User: A tyrosine in the target, LPS-assembly lipoprotein LptE from Moraxellaceae, sits where both helices of a designed minibinder come to rest. How is the site arranged around it?

Target: MGTAGMKQPRILTGITLRHLSLSLALGLAAVSMYGCGFHLRGTQTAAIPVAYKNVQVDLPKQAEALREPLVVYLQSLGAMVNQDKSAPIIKITDYQQTRQLLSGRLTEVQLRLAITYHIESSLGEPLTIDYSVYSRRSYQYDIATVNTENQEEAHLIEEMNLDAAMQIARQLHAGRMQYATANDKTTAP

Starting binder: LIKKIIKIYYEMKSYIEFLEDFLKNAKKNAKGSKMGERAVKAAEEELKKQKKEFKKFLKLILLLQ

A model of the two together, with the target as the first chain:
Amino acid sequence: MGTAGMKQPRILTGITLRHLSLSLALGLAAVSMYGCGFHLRGTQTAAIPVAYKNVQVDLPKQAEALREPLVVYLQSLGAMVNQDKSAPIIKITDYQQTRQLLSGRLTEVQLRLAITYHIESSLGEPLTIDYSVYSRRSYQYDIATVNTENQEEAHLIEEMNLDAAMQIARQLHAGRMQYATANDKTTAP
Amino acid sequence: LIKKIIKIYYEMKSYIEFLEDFLKNAKKNAKGSKMGERAVKAAEEELKKQKKEFKKFLKLILLLQ
């Protein structure tokens, strides 16, 4: 039985741990260097994908509060908005704003905004699947200050539309939206 | 585990890059627009928050060593 030699395998713990730390540090360094190269690719004057450098925005009447913030975000990312009738359309297909009073513990009003959109060709052909963005805010209800609560709620709704616009712009900036049809828009079935 | 950490790292970095790209042009373009100024302020606050969270994430990784 010549060997309690198995008692020595545990010595690797100390050396292995130091090699693991060094490997992790090298991995983080490599990721940082890779990110630096990625950053150079992403630092052109137009931060939005070339496909969306010219876009149109189409909103239902209920979503009109979204228009200005969305345009602000798109223009700041380098897009030209509603200047080319042949450009892809950012189509808001659903806009739901809800108000809920949370009773039982605290008098709190919860505001929720849910928006669904996709990208269409200028001819109305869907180019991407549907995407959704959500925003939520809340405030404390106070019977003694009802009129100031109306002003606060209006302000929060404005902030929620700004937040939703940012989320849409972020999704476009990422450039990884799934297409509704495989890859060839000119021959879509 | 390591693949998940790398994915989280890239996602956090991508969001910070979006906010920085937006702010690069937005401060110039927002002059004289209330909506533009609000968007800039919101993005500055979010960027500050995201950088703080990113720093915490990096510290957590180092503590695992």
């Amino acid at each position: 039985m010549g060997t309690a030699g198995m008692k020595q395998p545990r010595i690797l713990t100390g050396i292995t741990l130091r090699h693991l730390s060094l490997s992790l540090a090298l991995g983080l360094a490599a990721v940082s260097m890779y990110g630096c190269g990625f950053h150079l690719r992403g630092t052109q004057t137009a931060a939005i994908p070339v496909a969306y450098k010219n876009v149109q925005v189409d909103l239902p009447k209920q979503a009109e509060a979204l228009r200005e913030p969305l345009v602000v975000y798109l223009q700041s990312l380098g897009a030209m908005v509603n200047q080319d009738k042949s450009a892809p359309i950012i189509k808001i297909t659903d806009y739901q704003q809800t108000r809920q009073l949370l009773s039982g513990r605290l008098t709190e009003v919860q505001l929720r905004l849910a928006i669904t959109y996709h990208i269409e060709s200028s001819l109305g052909e869907p180019l991407t699947i549907d995407y959704s963005v959500y925003s939520r805010r809340s405030y404390q209800y106070d019977i003694a200050t009802v009129n100031t609560e109306n002003q606060e709620e209006a302000h929060l709704i404005e902030e929620m539309n700004l937040d939703a616009a940012m989320q849409i712009a972020r999704q476009l900036h990422a450039g990884r939206m799934q297409y509704a049809t495989a890859n060839d828009k000119t021959t879509a079935p | 585990l390591i693949k998940k950490i790398i994915k989280i790292y890239y996602e956090m970095k991508s969001y910070i890059e979006f906010l920085e790209d937006f702010l690069k042009n937005a401060k110039k373009n927002a002059k004289g627009s209330k909506m533009g100024e609000r968007a800039v302020k919101a993005a500055e606050e979010e960027l500050k928050k995201q950088k703080k969270e990113f720093k915490k994430f990096l510290k957590l990784i180092l503590l695992l060593q």

Model: Every structure and binding verdict here is computed, not measured. The tyrosine is target Y73, in a largely helical patch with V72, S76, L77, M166, A169, R170 and H173. The binder's first helix lays Y15, F18 and F22 across this patch, while its second contributes M35, R38 and A39. Each mutant is built on and compared with the parent sequence, the best design up to that point.

User: What does K24N/Q65H do?

Model: Neither binder K24, in the first helix, nor Q65, at the tail, has a steady target contact. The mutant is predicted to bind more weakly. No reliable pose emerges, and the original contacts do not explain why.

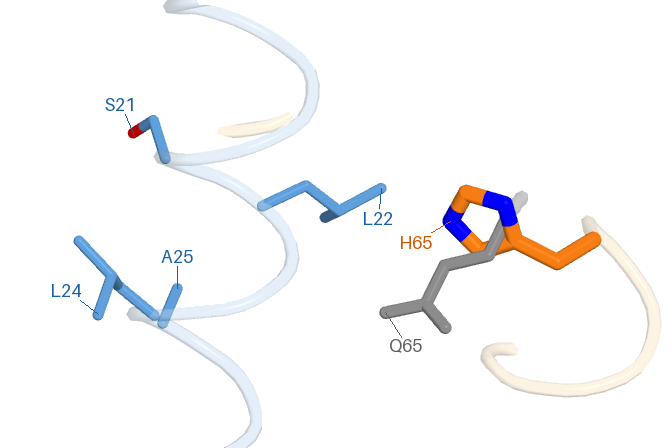
Q65H near target S21, L22, L24 and A25, with the old side chain gray, the new one orange and target residues blue. Throughout, dashed lines are the polar contacts of just the one model drawn; only those that persist from model to model count as bonds in the text.

User: And E11M/E17K/R38Y?

Model: In the first helix, E11 grazes target R170 and E17 grazes target F38 and H39. In the second, R38 forms a salt bridge with target E158. The result is a large predicted loss, with no dependable pose. Tyrosine cannot replace arginine's charge, and two binder acids also disappear, so several causes are plausible.

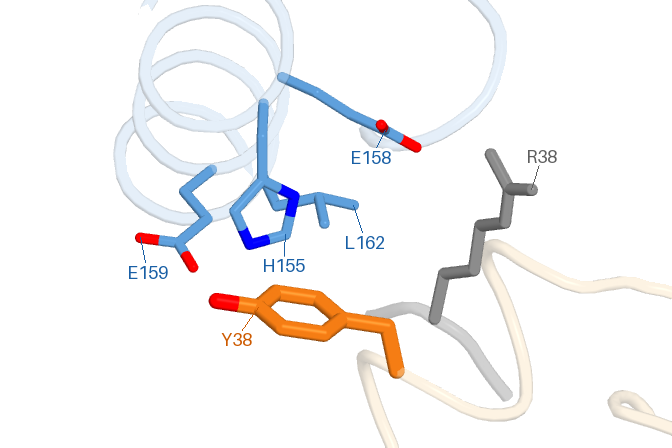
R38Y with target H155, E158, E159 and L162.

User: How does K13G/A42Y/Q65V fare?

Model: K13, in the first helix, brushes target S32, G35 and C36. A42, in the second, just reaches target L162, and Q65 is free. Predicted binding is essentially unchanged. G13 and V65 make no steady contacts, but Y42 hydrogen-bonds to target R137 and D163 and packs against L162, D163 and M166. The pose shifts, adding some packing elsewhere while separating binder F18 from target A169 and breaking binder D21's hydrogen bond to target H173. These changes may cancel out.

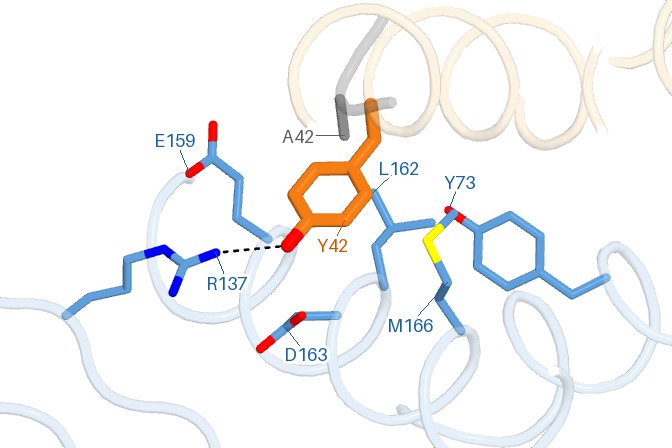
A42Y with target R137, L162, D163 and M166.

User: What about A26R/A39G?

Model: A26, in the first helix, lightly touches target S76, and A39 rests against target Y73. The calculation strongly disfavors this pair and cannot place the binder with confidence. Glycine removes the methyl group that meets the ring and tends to loosen helices, while arginine may crowd the site. Either could be responsible.

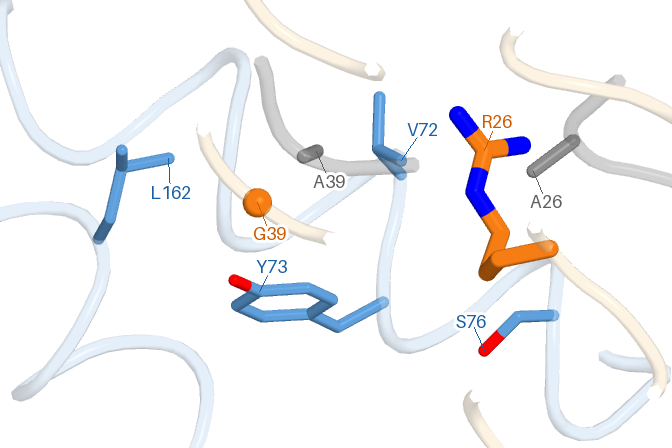
A39G and A26R with target V72, Y73 and S76.

User: What happens with Y15V/F18N/N25Y?

Model: All three lie in the first helix. Y15 packs against target M166 and R170, and F18 nestles among target Y73, L77, M166, A169, R170 and H173. N25 rests on target S76 and hydrogen-bonds to its backbone. The calculation rates the mutant about level with the parent sequence.

V15 only skims target R170, N18 hydrogen-bonds to H173, and Y25 packs against A47. In a shifted pose, binder L19 reaches target R170, and binder F22 trades target S76 for L77 and M166. These neighbors may make up for the missing rings.

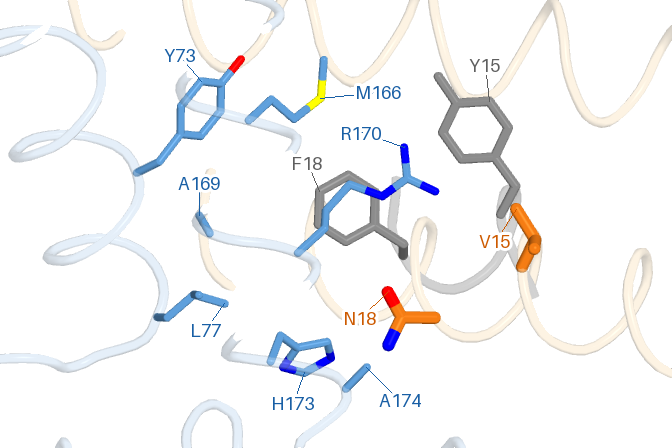
F18N and Y15V with target Y73, L77, M166, R170 and H173.

User: And Y10W/F18Q/M35L?

Model: Y10, in the first helix, grazes target V31, F18 fills its pocket beside target Y73, and M35 lies along target E68, P69 and V72. This mutant is predicted to bind far more weakly, and its pose is uncertain. Glutamine may suit the largely nonpolar pocket poorly without compensating packing, but the bulkier tryptophan or branched leucine could also contribute.

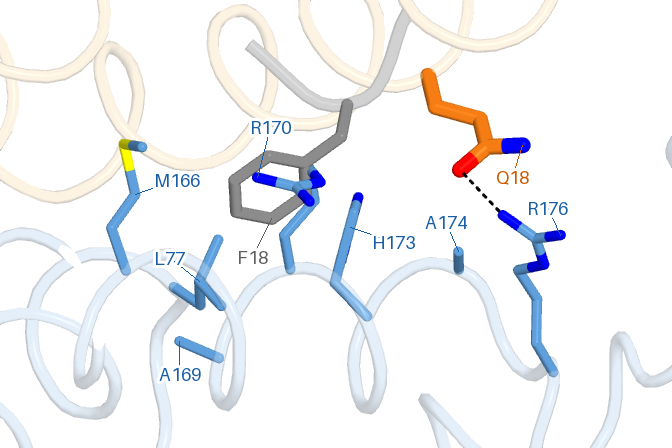
F18Q with target L77, M166, A169, R170 and H173.

User: What comes of E11F/Y15R/F22Q?

Model: E11 brushes target R170, Y15 lies against target M166 and R170, and F22 covers target Y73 and S76. A large loss is predicted, and no trustworthy pose is found. Two interface rings go at once, and the edits remove a negative charge and add a positive one near target R170. Lost packing and repulsion are both reasonable suspects.

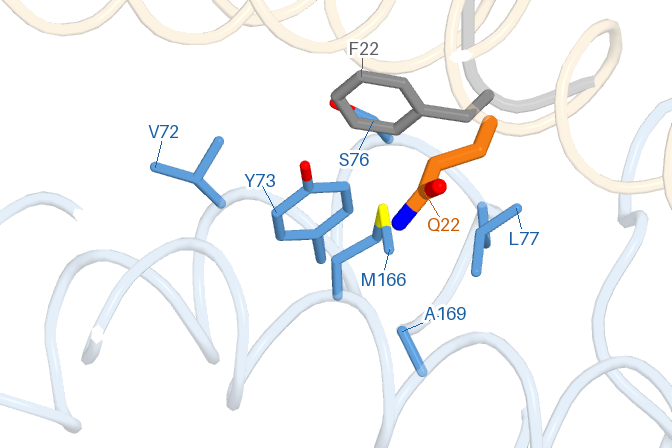
F22Q, laid onto the parent sequence's pose, with target V72, Y73, S76 and L77.

User: How about K13G/F18L?

Model: K13 has only glancing contacts around target S32, whereas F18 spans the pocket from target Y73 to H173. The pair is heavily disfavored by the calculation and yields no convincing pose. K13G also appears in a neutral mutant, which casts suspicion on F18L without isolating it. Leucine is hydrophobic, but may not substitute for a broad, flat ring.

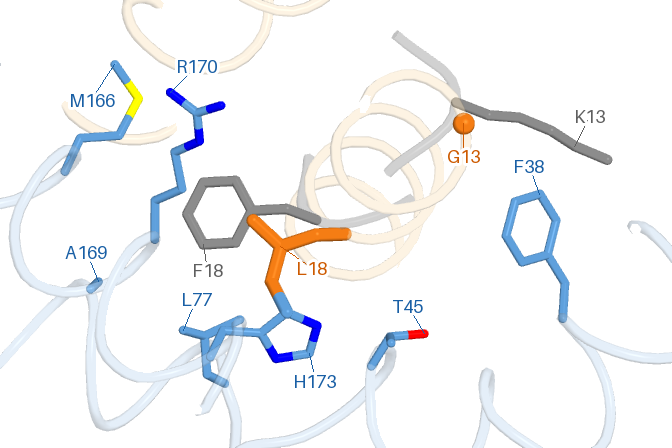
F18L and K13G with target F38, L77, M166, R170 and H173.

User: What does E17D/F18I/A39G give?

Model: E17 skims target F38 and H39, while F18 and A39 both press on target Y73. Predicted binding falls sharply, with no reliable pose. Besides altering two contacts with the tyrosine, the edits bring in aspartate, isoleucine and glycine, of which the first and last are poor helix formers. Packing and helix stability may both suffer.

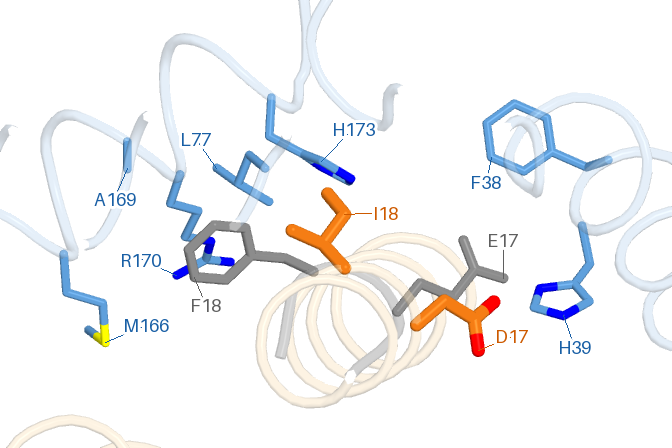
F18I and E17D, laid onto the parent sequence's pose, with target F38, H39, M166 and H173.

User: And Y15F/G36K?

Model: Y15 sits against target M166 and R170, and G36, in the second helix, hardly reaches target V72. The outcome is a predicted gain, making this mutant the parent sequence. F15 keeps the packing on target R170, K36 packs against V72, and binder Y10 now leans on target R176. Lysine may cover the valine with its hydrocarbon stem and steady the helix, and the tyrosine's hydroxyl appears dispensable. The two contributions cannot be separated.

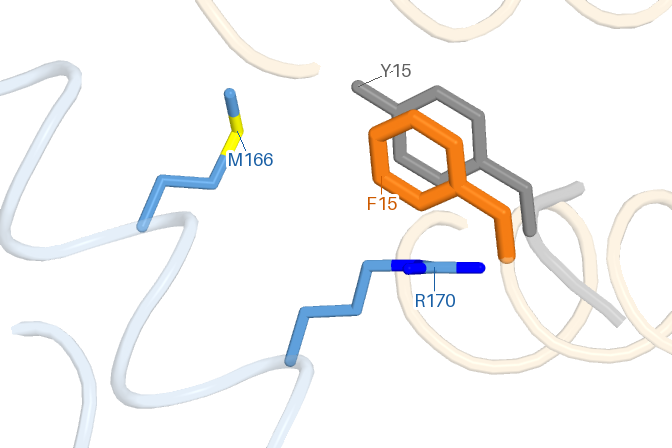
Y15F with target M166 and R170.

User: What about I2E/E11N/E45R?

Model: I2, early in the first helix, and E45, in the second, lack steady contacts. In the current parent sequence, E11 forms salt bridges with target R170 and R176, plus a backbone hydrogen bond with R170. The mutant is predicted to bind more tightly, and all three edits carry forward. E2 hydrogen-bonds to target S23, N11 only brushes the two arginines, and R45 remains free. The new bond may help, but the contacts do not readily explain a gain that costs two salt bridges.

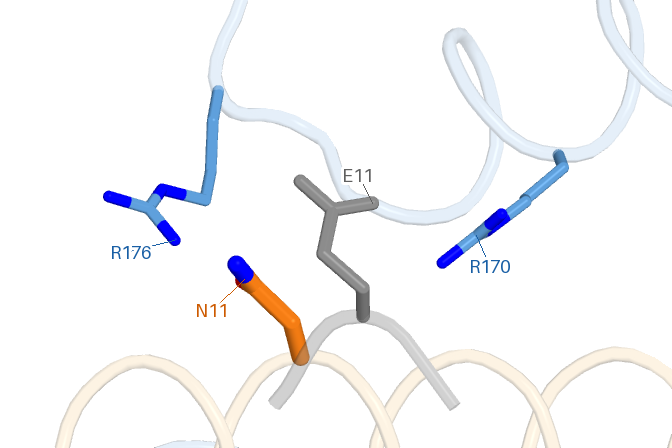
E11N with target R170 and R176.

User: What does E17T do alone?

Model: E17 now just grazes target H173. The calculation sees no appreciable difference, so the parent sequence stays. T17 has no steady contact, suggesting that the glutamate adds little here.

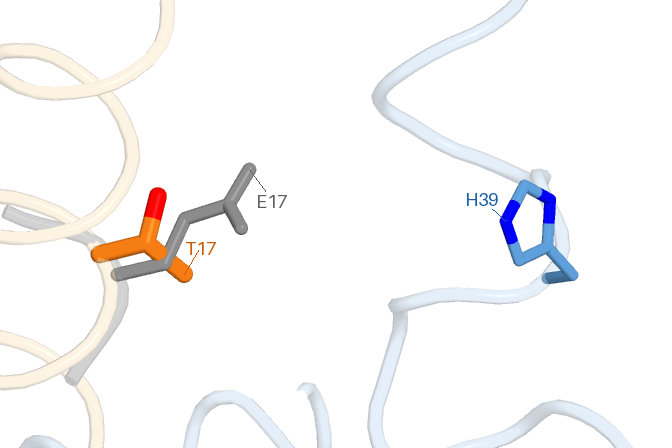
E17T with target H39.

User: And N25G?

Model: N25 hydrogen-bonds to the backbone of target S76. The edit is favored by the calculation and joins the parent sequence. G25 scarcely touches S76, and the pose shifts. This gain belongs to a single edit, and removing the side chain may let the helix settle more comfortably. Size is not a strict barrier, since tyrosine appears here in a neutral mutant.

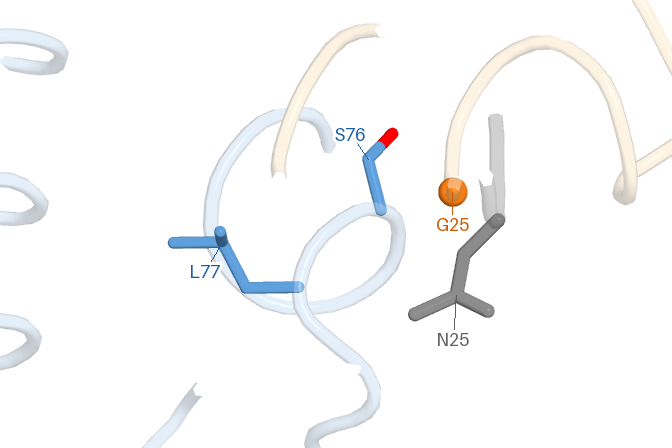
N25G with target S76 and L77.

User: How does E37Q/A42F fare?

Model: Both are second-helix residues with no steady contact in the parent sequence. Predicted binding stays about the same, and neither edit is kept. Q37 remains free, while F42 packs against target E159, L162, D163 and M166. As the pose shifts, binder R38 packs against target E158 and binder R45 forms a salt bridge with target E159, but binder F18 leaves target Y73. As with A42Y, a ring here seems to trade central contacts for peripheral ones.

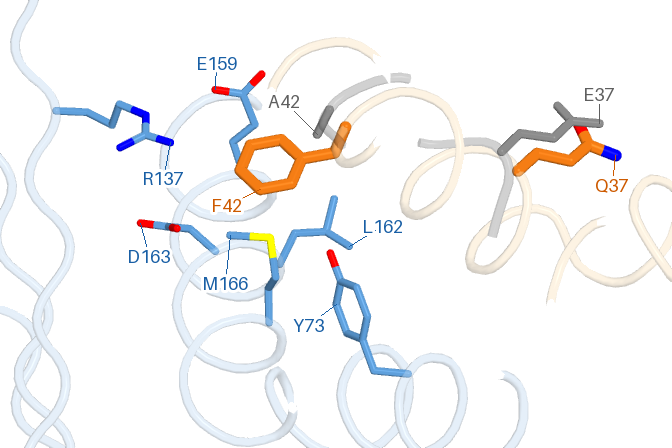
A42F and E37Q with target E159, L162, D163 and M166.

User: What happens with Y10L/F18E/F22W?

Model: Y10 packs against and hydrogen-bonds to target R176, F18 occupies its pocket, and F22 lies on target Y73 and S76. The predicted loss is large. In a different pose, L10 has no steady contact, E18 only grazes target L77, and W22 rests on V72 and S76. Burying a charge in the pocket is probably costly, though all three edits alter contacts.

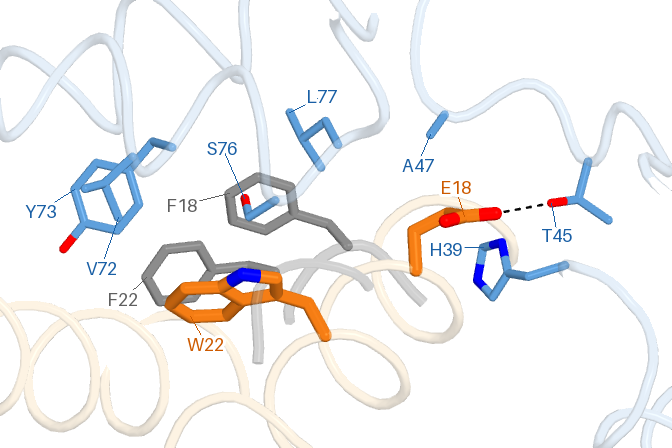
F18E and F22W with target V72, Y73, S76 and L77.

User: Which design comes out best, and what does this target want?

Model: The best carries I2E/E11N/Y15F/N25G/G36K/E45R. It is predicted to bind far more tightly than the start, with a confidently modelled interface.

Final binder: LEKKIIKIYYNMKSFIEFLEDFLKGAKKNAKGSKMKERAVKAAERELKKQKKEFKKFLKLILLLQ

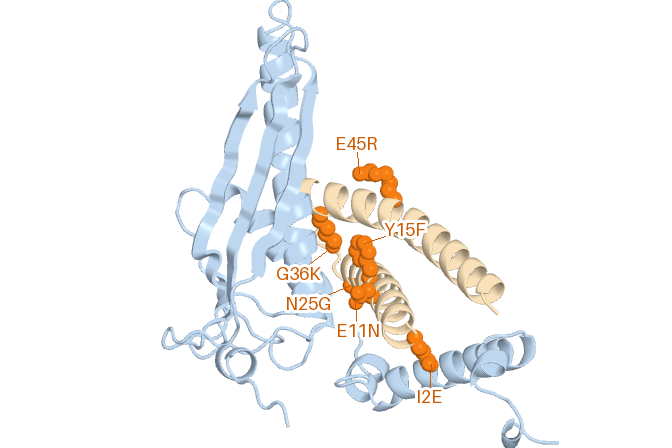
The final complex, with the target pale blue, the binder pale orange and the changed side chains as orange spheres.

The predictions favor an aromatic core on the binder's first helix: F18 in the pocket between target Y73 and H173, F15 against target M166 and R170, and F22 over target Y73 and S76. On the second helix, they favor keeping the small A39 against target Y73, with the long chains of M35 and K36 over target V72. Around the rim, binder Y10 hydrogen-bonds to target R176, binder D21 to target H173, and binder R38 pairs with target E158, although none is tested alone. Glycine is preferred to asparagine at binder position 25.

The calculation disfavors both mutants with glycine at binder position 39 and every one replacing F18, except the asparagine mutant with its rearranged packing, though other edits always accompany these. Rings at binder position 42 add contacts without a predicted gain, so the safer course is to preserve the core's fit and adjust its edges.